Reshaping a minibinder's interface with an EthD domain-containing protein

The target was an EthD domain-containing protein, possibly a single domain of it, with this sequence: MMKMVDLLVRKDGMTHEEFEEYWLEEHSELAKELPGLRKYVTSVSKDPEKAGYDGVLELYFDSTADMKAAFDSEKGTEVMADAAEFIDTEQGPTLILDETVQLDDLD

The starting design was a helical minibinder of 85 residues: MTAVEILLAFHSRRGSLSDAAEAIAGLLRRGREALRSAMREALRRGMTRKDFEVIFMMLRRFPDYGGVTDEHLRMFRDVLDELTQ

Folding the sequences together gives this model.
């Protein structure tokens, strides 16, 4: 399964709590509508100052081509434009990855 | 279409983000002055900093824009900040 992992830094002038609220309550509803998206995981840092990041984004797609098409779509443009309202678009690495599950002992 | 026309088509949602990203990639390969000139004109004609931030995220995330290096991305950001801050 292909996934994108993005380490997120909040936009200047925003508190970590405002970042969390906007991401989980506003942005996530829009991002869920990305075409071809198979799984969407939002992880908020427990200690953003020590970690250096406010959160971790994971997006799952069937292929890299599907992933790029999602971001190239009209919805993808809307999602990225909204992301610019609450994240520092210059910060944080983006990784495009092949995921291999080595153990899954969750319910 | 010129680079500026492609960028403005994206701004008005009549053209694709992928075409806008390719247009910026082309300008980056031509150099800072070509990029600055096109971006200044696009901004004058109504394109916004947010439009360029969306293009920047697309270029940074996907490596298939050939010839765009980390130094090119830094150049893009530098010019964007110069023209909008």
């Amino acid at each position: 399964m292909m996934k994108m992992v993005d380490l997120l830094v909040r936009k200047d002038g925003m508190t970590h709590e405002e970042f969390e609220e906007y991401w989980l309550e506003e942005h996530s509803e829009l991002a869920k509508e990305l075409p071809g998206l198979r799984k969407y995981v939002t992880s908020v840092s427990k200690d953003p100052e020590k970690a250096g990041y406010d959160g971790v984004l994971e997006l799952y797609f069937d292929s890299t081509a599907d992933m790029k098409a999602a971001f190239d779509s009209e919805k993808g443009t809307e999602v990225m434009a909204d992301a610019a309202e609450f994240i520092d678009t210059e910060q944080g690495p983006t990784l495009i990855l092949d995921e291999t599950v080595q153990l899954d002992d969750l319910d | 279409m010129t680079a500026v026309e492609i960028l403005l088509a994206f701004h008005s949602r009549r053209g694709s983000l992928s075409d806008a990203a390719e247009a910026i990639a082309g300008l980056l390969r031509r150099g800072r002055e070509a990029l600055r000139s096109a971006m200044r004109e696009a901004l004058r004609r109504g394109m916004t900093r947010k439009d360029f931030e969306v293009i920047f995220m697309m270029l940074r995330r996907f490596p298939d824009y050939g010839g765009v290096t980390d130094e090119h991305l830094r150049m893009f950001r530098d010019v964007l900040d110069e023209l909008t801050q």

The target's site combined a helical stretch from Met67 to Ala84, a loop from Thr89 to Gly92, and strand residues including Met4, Thr94 and Ile96. Charged residues such as Asp6, Lys68, Asp72 and Glu90 lay alongside its nonpolar surface. The binder met this site mainly through helix 4 and the following loop. All structures and binding effects here were computed and would need confirming by experiment.

Trial 1. Binding was evaluated for Leu17→Lys in helix 2, which hurt predicted binding severely. The leucine had only grazed target Phe71, Asp72, Thr77 and Met80, yet the variant could not be placed reliably on the target. Although lysine might have paired with the aspartate, its charge was perhaps too costly in these partly nonpolar surroundings. The starting design remained the running best.

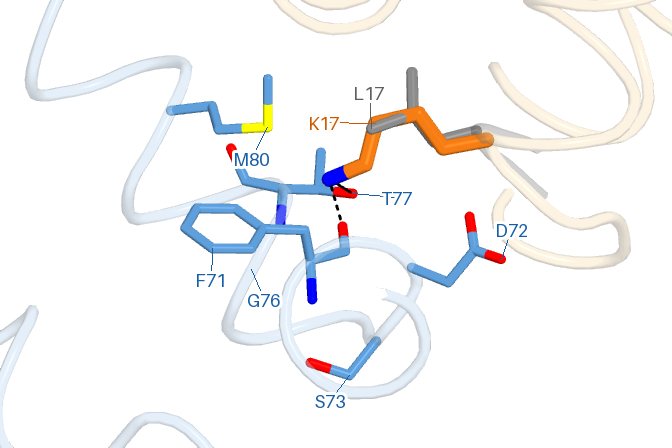
Leu17→Lys is shown near target Phe71, Asp72, Thr77 and Met80, with the old side chain gray, the new one orange and target residues blue. Each close-up shows one of several predicted models, with close polar atoms joined by dashes; the discussion ignores those that don't recur across predictions.

Trial 2. The Ser18→Asn variant's predicted affinity for the target increased. This helix 2 position kept its backbone hydrogen bond to target Asp72 and added a hydrogen bond to target Lys68, plausibly because asparagine's amide reached farther than serine's hydroxyl. Binder Phe56, Met58 and Phe62 also gained packing against target Glu90, Phe71 and Met4, respectively. The mutation was carried forward.

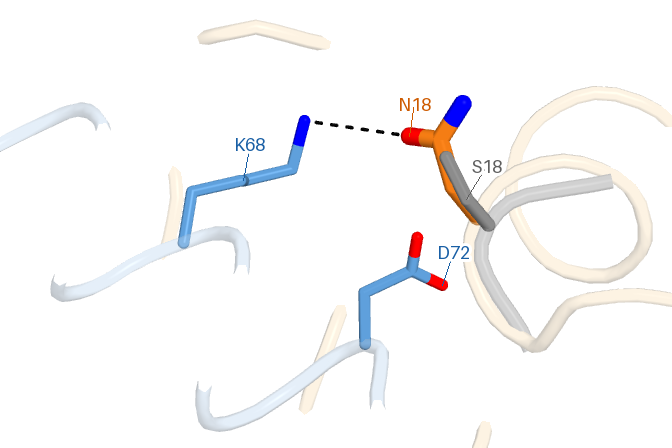
Ser18→Asn is shown beside target Lys68 and Asp72.

Trial 3. The variant combining Ser16→Asn, Met57→Gln, Arg60→Pro and Pro63→Ile behaved as a severely compromised binder in the prediction. On helix 4, Met57 had rested against target Met80 and Thr89, and Arg60 had hydrogen-bonded to the backbone of target Gly92; the mutated loop residues had been peripheral. No dependable complex emerged. Proline, which lacks a backbone NH, may have disrupted the helix, but it was not tested alone. The set was discarded.

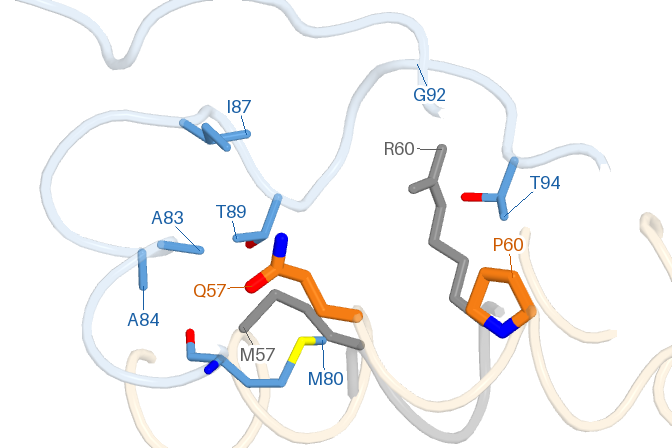
Met57→Gln and Arg60→Pro are shown with target Met80, Thr89 and Gly92.

Trial 4. The variant with Met57→Gln and Arg77→Met was predicted to bind better than the running best. Gln57, similar in length to methionine, preserved the packing against target Met80 and Thr89 while adding a hydrogen bond to that Met80's backbone. On helix 5, Met77 still leaned on target Glu90, without arginine's salt bridge, and binder Lys50 gained contact with target Ala84. The new hydrogen bond offered a plausible explanation, though neither mutation was isolated. Both were kept.

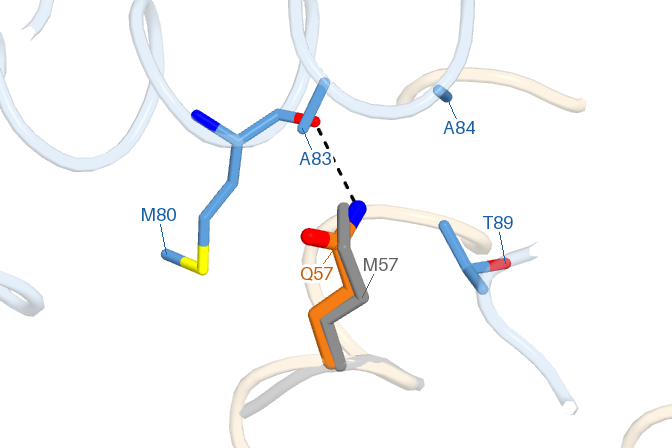
Met57→Gln is shown among target Met80, Ala83, Ala84 and Thr89.

Trial 5. Swapped into the running best, Glu53→Lys and Val54→Leu on helix 4 impaired modelled binding. Glu53 had merely brushed target Ala84, whereas Lys53 formed a salt bridge with target Glu90. Leu54 retained valine's contacts with target Met80 and Ala81 but lost Thr77. Binder Lys50 also lost target Ala84 and Glu85, and Tyr65 its hydrogen bond to target Lys68. These losses may have outweighed the new charge pair, and both mutations were dropped.

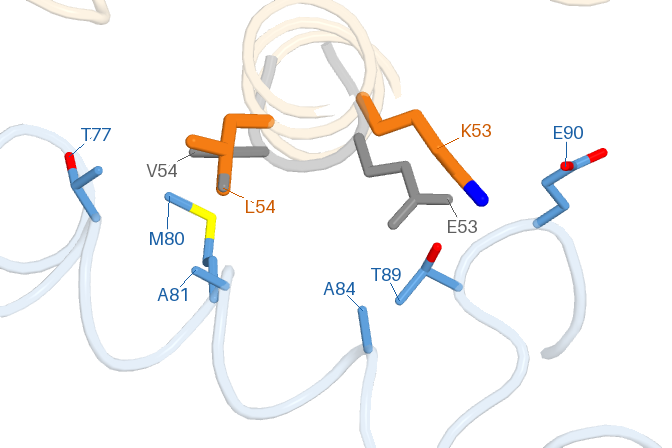
Glu53→Lys and Val54→Leu are shown with target Thr77, Met80, Ala81 and Glu90.

Trial 6. The Arg60→Lys mutant was expected to bind the target about as well as the running best. Arginine had been hydrogen-bonding to the backbone of target Gln91 and Gly92, while lysine reached only the latter. Either long, positive side chain apparently suited the loop's carbonyl oxygens. Arg60 stayed in place.

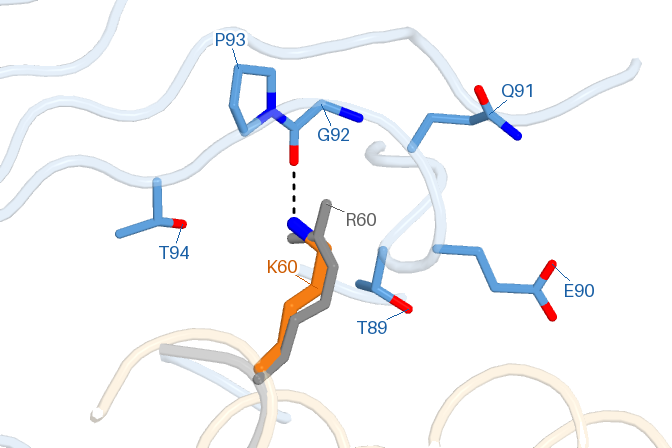
Arg60→Lys is shown beside target residues Thr89 through Thr94.

Trial 7. Binding was evaluated for Met58→Tyr with Met77→Arg, which greatly hurt predicted binding. On helix 4, Tyr58 kept methionine's packing against target Lys68, Phe71 and Asp72, adding Met80 and a hydrogen bond to Lys68. Arg77 still touched target Glu90 and, like binder Glu53, gained a hydrogen bond to target Thr89. However, binder Asp64 lost its packing and salt bridge with target Lys68, and Lys50 left target Ala84. These mixed changes did not explain so large a decline. Neither mutation was retained.

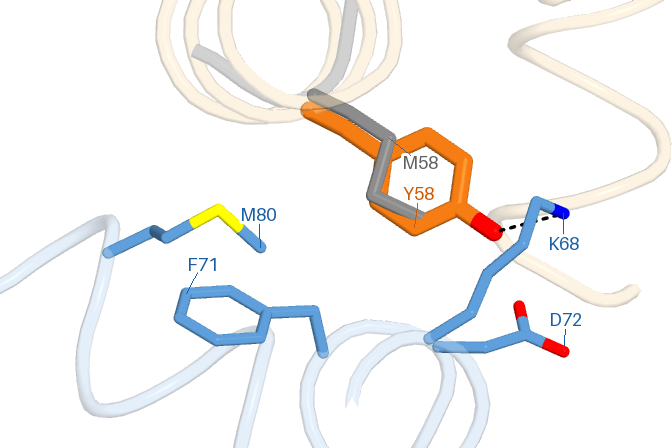
Met58→Tyr is shown among target Lys68, Phe71, Asp72 and Met80.

Trial 8. With Arg13→Asn, Lys50→Phe, Gln57→Ile and Met77→Lys, the variant's predicted affinity decreased sharply, and its position on the target was uncertain. Phenylalanine could not reproduce Lys50's salt bridge to target Glu85, nor isoleucine Gln57's hydrogen bond to target Met80. Arg13, in a loop, had been marginal, while Met77 had lain against target Glu90. No single cause could be identified, and the set was discarded.

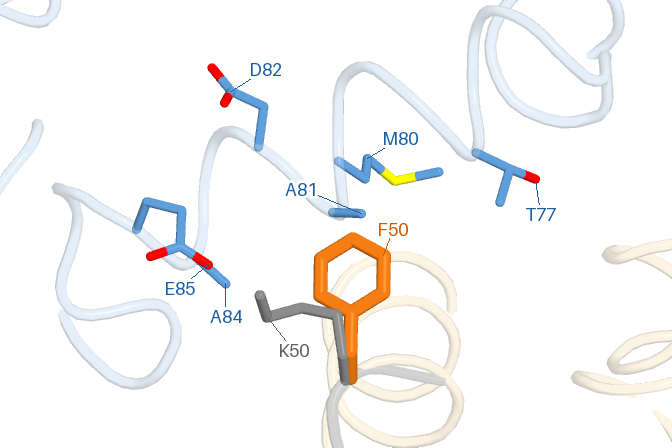
Lys50→Phe is shown laid onto the earlier design's pose, near target Ala81, Ala84 and Glu85.

Trial 9. The variant carrying Glu53→Leu and Arg61→Ile, both on helix 4, behaved as an improved binder in the prediction. Leu53 only skimmed target Ala84 and Thr89. Ile61 kept arginine's packing against target Met4, Phe71 and Thr94 but gave up the salt bridge to Asp6. Binder Arg60 took over that bridge and exchanged its hydrogen bond to target Gly92 for bonds to Thr94 and the Thr89 backbone. Isoleucine may have suited the largely nonpolar patch while its neighbour satisfied the charge, though Leu53 could also have contributed. Both were carried forward.

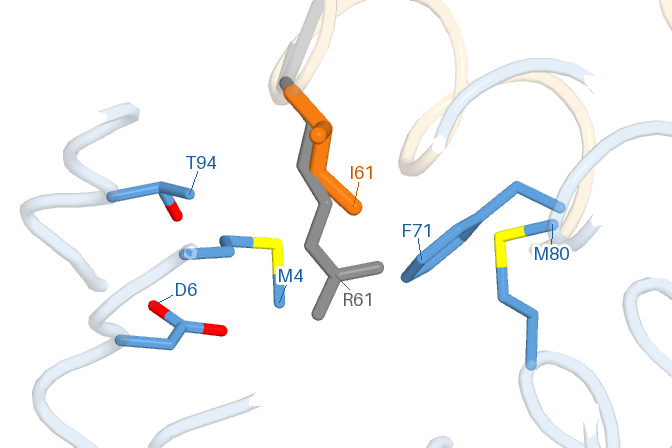
Arg61→Ile is shown with target Met4, Asp6, Phe71 and Thr94.

Trial 10. The variant with Leu17→Val, Lys50→Thr, Met58→Phe and Arg60→Lys was a better predicted binder than the running best. Val17 packed against target Asp72 in place of a backbone hydrogen bond, and Thr50 kept target Ala81 but lost the Glu85 salt bridge. Phe58 extended methionine's contacts to target Met80. Lys60 let go of target Asp6 and Thr94, hydrogen-bonding to the backbone of Gly92 as well as Thr89 and Gln91. Broader aromatic packing may have offset the losses, which included the bonds from binder Asn18 and Asp64 to target Lys68, but the gain belonged to the group. All four were kept.

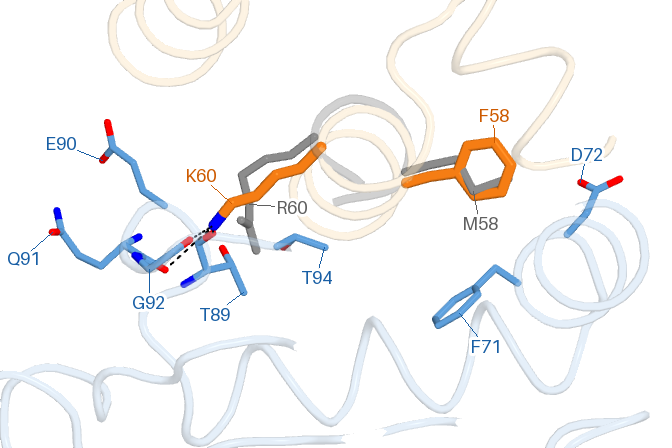
Met58→Phe and Arg60→Lys are shown with target Phe71, Asp72, Thr89, Gln91 and Gly92.

Trial 11. Swapped into the running best, Val54→Leu and Ile61→His severely impaired computed binding. Val54 had nestled against target Thr77, Met80 and Ala81, and Ile61 against target Met4 and Phe71. The variant had no trustworthy bound arrangement. Leucine may have crowded the target helix, or histidine may have been too polar for its neighbours. Both were dropped.

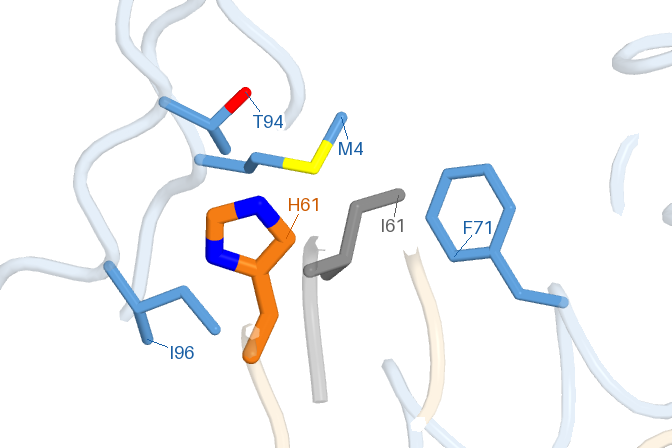
Ile61→His is shown near target Met4, Phe71, Thr94 and Ile96.

Trial 12. The mutant combining Phe10→Gln, Val54→Tyr, Phe62→Tyr and Tyr65→Trp was expected to bind far less avidly than the running best. Phe10, on helix 1, had covered target Thr77. In the loop after helix 4, Phe62 had packed against target Met67, Lys68 and Phe71, and Tyr65 had hydrogen-bonded to that lysine. With no reliable complex to inspect, the added bulk at binder position 54 was only one suspect. The running best was unchanged.

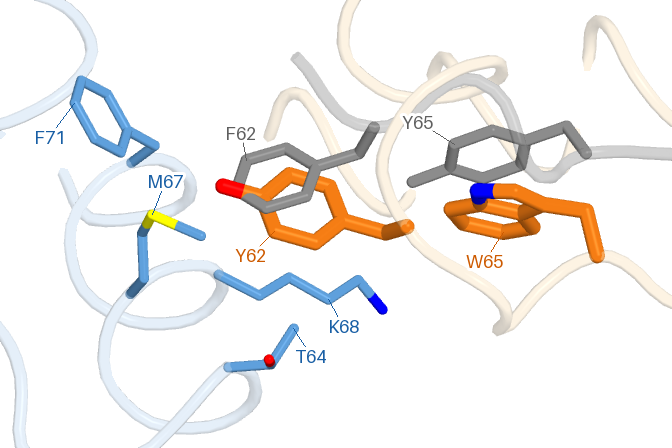
Phe62→Tyr and Tyr65→Trp are shown with target Met67, Lys68 and Phe71.

Trial 13. Binding was evaluated for Arg13→Asn with Phe56→Tyr, which hurt predicted binding. Asn13 lost arginine's faint touch on target Thr77, while Tyr56, on helix 4, lay against target Glu90 just as phenylalanine had. The contacts left the decline unexplained, and neither mutation was kept.

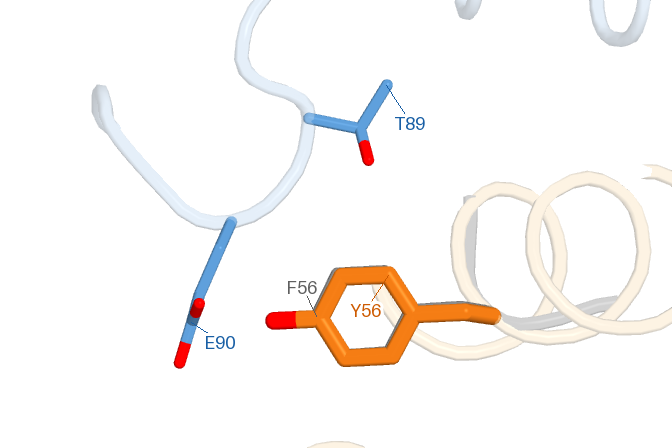
Phe56→Tyr is shown beside target Thr89 and Glu90.

Trial 14. With Phe10→Leu, Phe56→Ser, Gln57→Val and Tyr65→Glu, the variant's computed affinity decreased. Leu10 scarcely reached target Thr77, Ser56 lost target Glu90, and Val57 kept its packing but lacked the hydrogen bond to target Met80. Glu65 replaced a hydrogen bond to target Lys68 with a salt bridge, and binder Val17 gained contacts with target Asp72 and Met80. Those gains apparently could not compensate for the smaller side chains. The set was discarded.

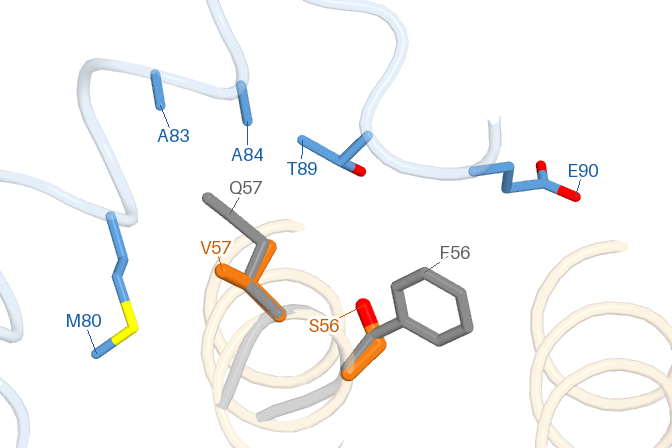
Phe56→Ser and Gln57→Val are shown with target Met80, Thr89 and Glu90.

Trial 15. Variant Phe10→Ser behaved as a compromised binder in the prediction. The ring had rested on target Thr77, whereas serine made no lasting contact, and binder Val17 traded packing against target Asp72 for a backbone hydrogen bond. This single mutation suggested that a large nonpolar surface mattered here, consistent with the sets containing Gln10 and Leu10. Phe10 was retained.

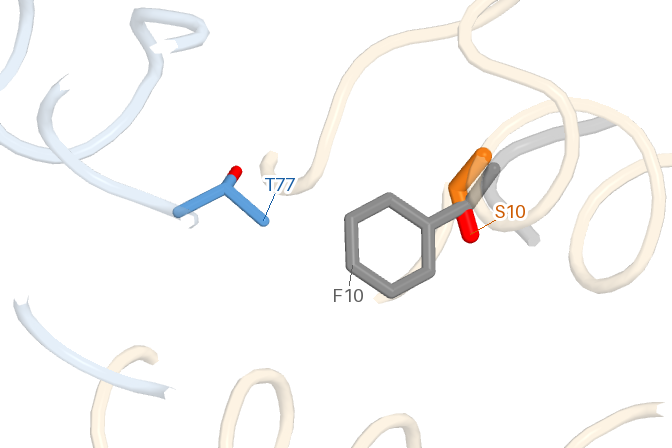
Phe10→Ser is shown beside target Thr77.

Trial 16. The variant with Gln57→Phe and Ile61→Arg was a far worse predicted binder than the running best. Phe57 added packing against target Ala83 and Ala84 but lost the hydrogen bond to Met80. Arg61 regained target Thr94 and the Asp6 salt bridge, and binder Asn18 again bonded to target Lys68. The contacts hardly explained the size of the loss; an oversized ring or the cost of burying arginine's charge might have contributed. Both mutations were dropped.

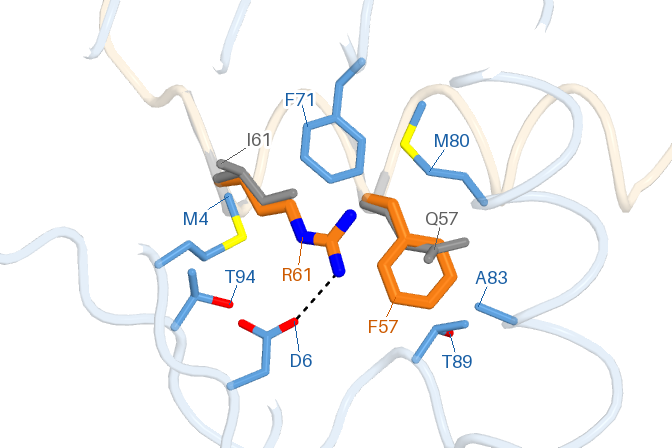
Gln57→Phe and Ile61→Arg are shown with target Met4, Asp6, Met80, Ala83 and Thr94.

Trial 17. Swapped into the running best, Phe56→Tyr, Phe58→Lys, Lys60→Tyr and Ile61→Val greatly impaired modelled binding, leaving no convincing complex. Lys58 would have brought a charge to where the ring had met target Phe71 and Met80. Tyr60 removed the amine that had bonded to the target's loop, Val61 offered less packing surface, and Tyr56 added a hydroxyl. Any of these could have contributed, and none was kept.

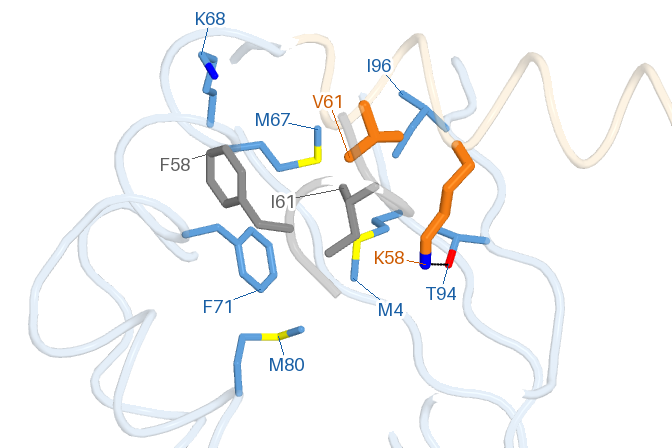
Phe58→Lys and Ile61→Val are shown with target Met4, Lys68, Phe71 and Met80.

The best design overall came from trial 10 and was predicted to bind far better than the start, with a confidently modelled interface. It carried Leu17→Val, Ser18→Asn, Lys50→Thr, Glu53→Leu, Met57→Gln, Met58→Phe, Arg60→Lys, Arg61→Ile and Arg77→Met.

Its sequence was: MTAVEILLAFHSRRGSVNDAAEAIAGLLRRGREALRSAMREALRRGMTRTDFLVIFQFLKIFPDYGGVTDEHLRMFMDVLDELTQ

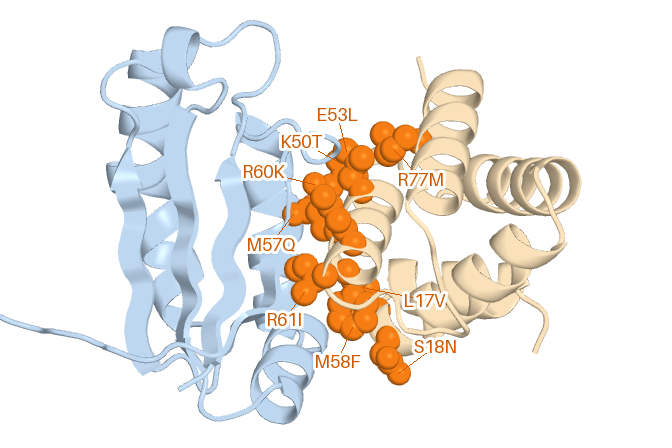
The whole final complex is shown with the target pale blue, the binder pale orange and side chains that differ from the start as orange spheres.

The predictions favored a nonpolar centre on the binder: compact Val54 against target Thr77, Met80 and Ala81, with Phe58, Ile61 and Phe62 gathered around target Phe71. Beside it, they favored hydrogen bonds to the target's backbone, from Gln57 to target Met80 and from lysine or arginine at position 60 to the target's Thr89–Gly92 loop. Binder Phe56 and Met77 covered target Glu90, although binder Asp81 left a like charge close by, and Tyr65 bonded to target Lys68. Single mutations supported phenylalanine over serine at binder position 10 and asparagine over serine at 18; most other preferences were inferred from combinations.

The predictions disfavored lysine at binder position 17, along with combinations that enlarged Val54, replaced Phe56, made Gln57 nonpolar, put lysine or tyrosine at 58, or placed proline in helix 4. Extra salt bridges were no guarantee of better predicted binding, which appeared to depend more on well-fitted packing and hydrogen bonds to the target's backbone.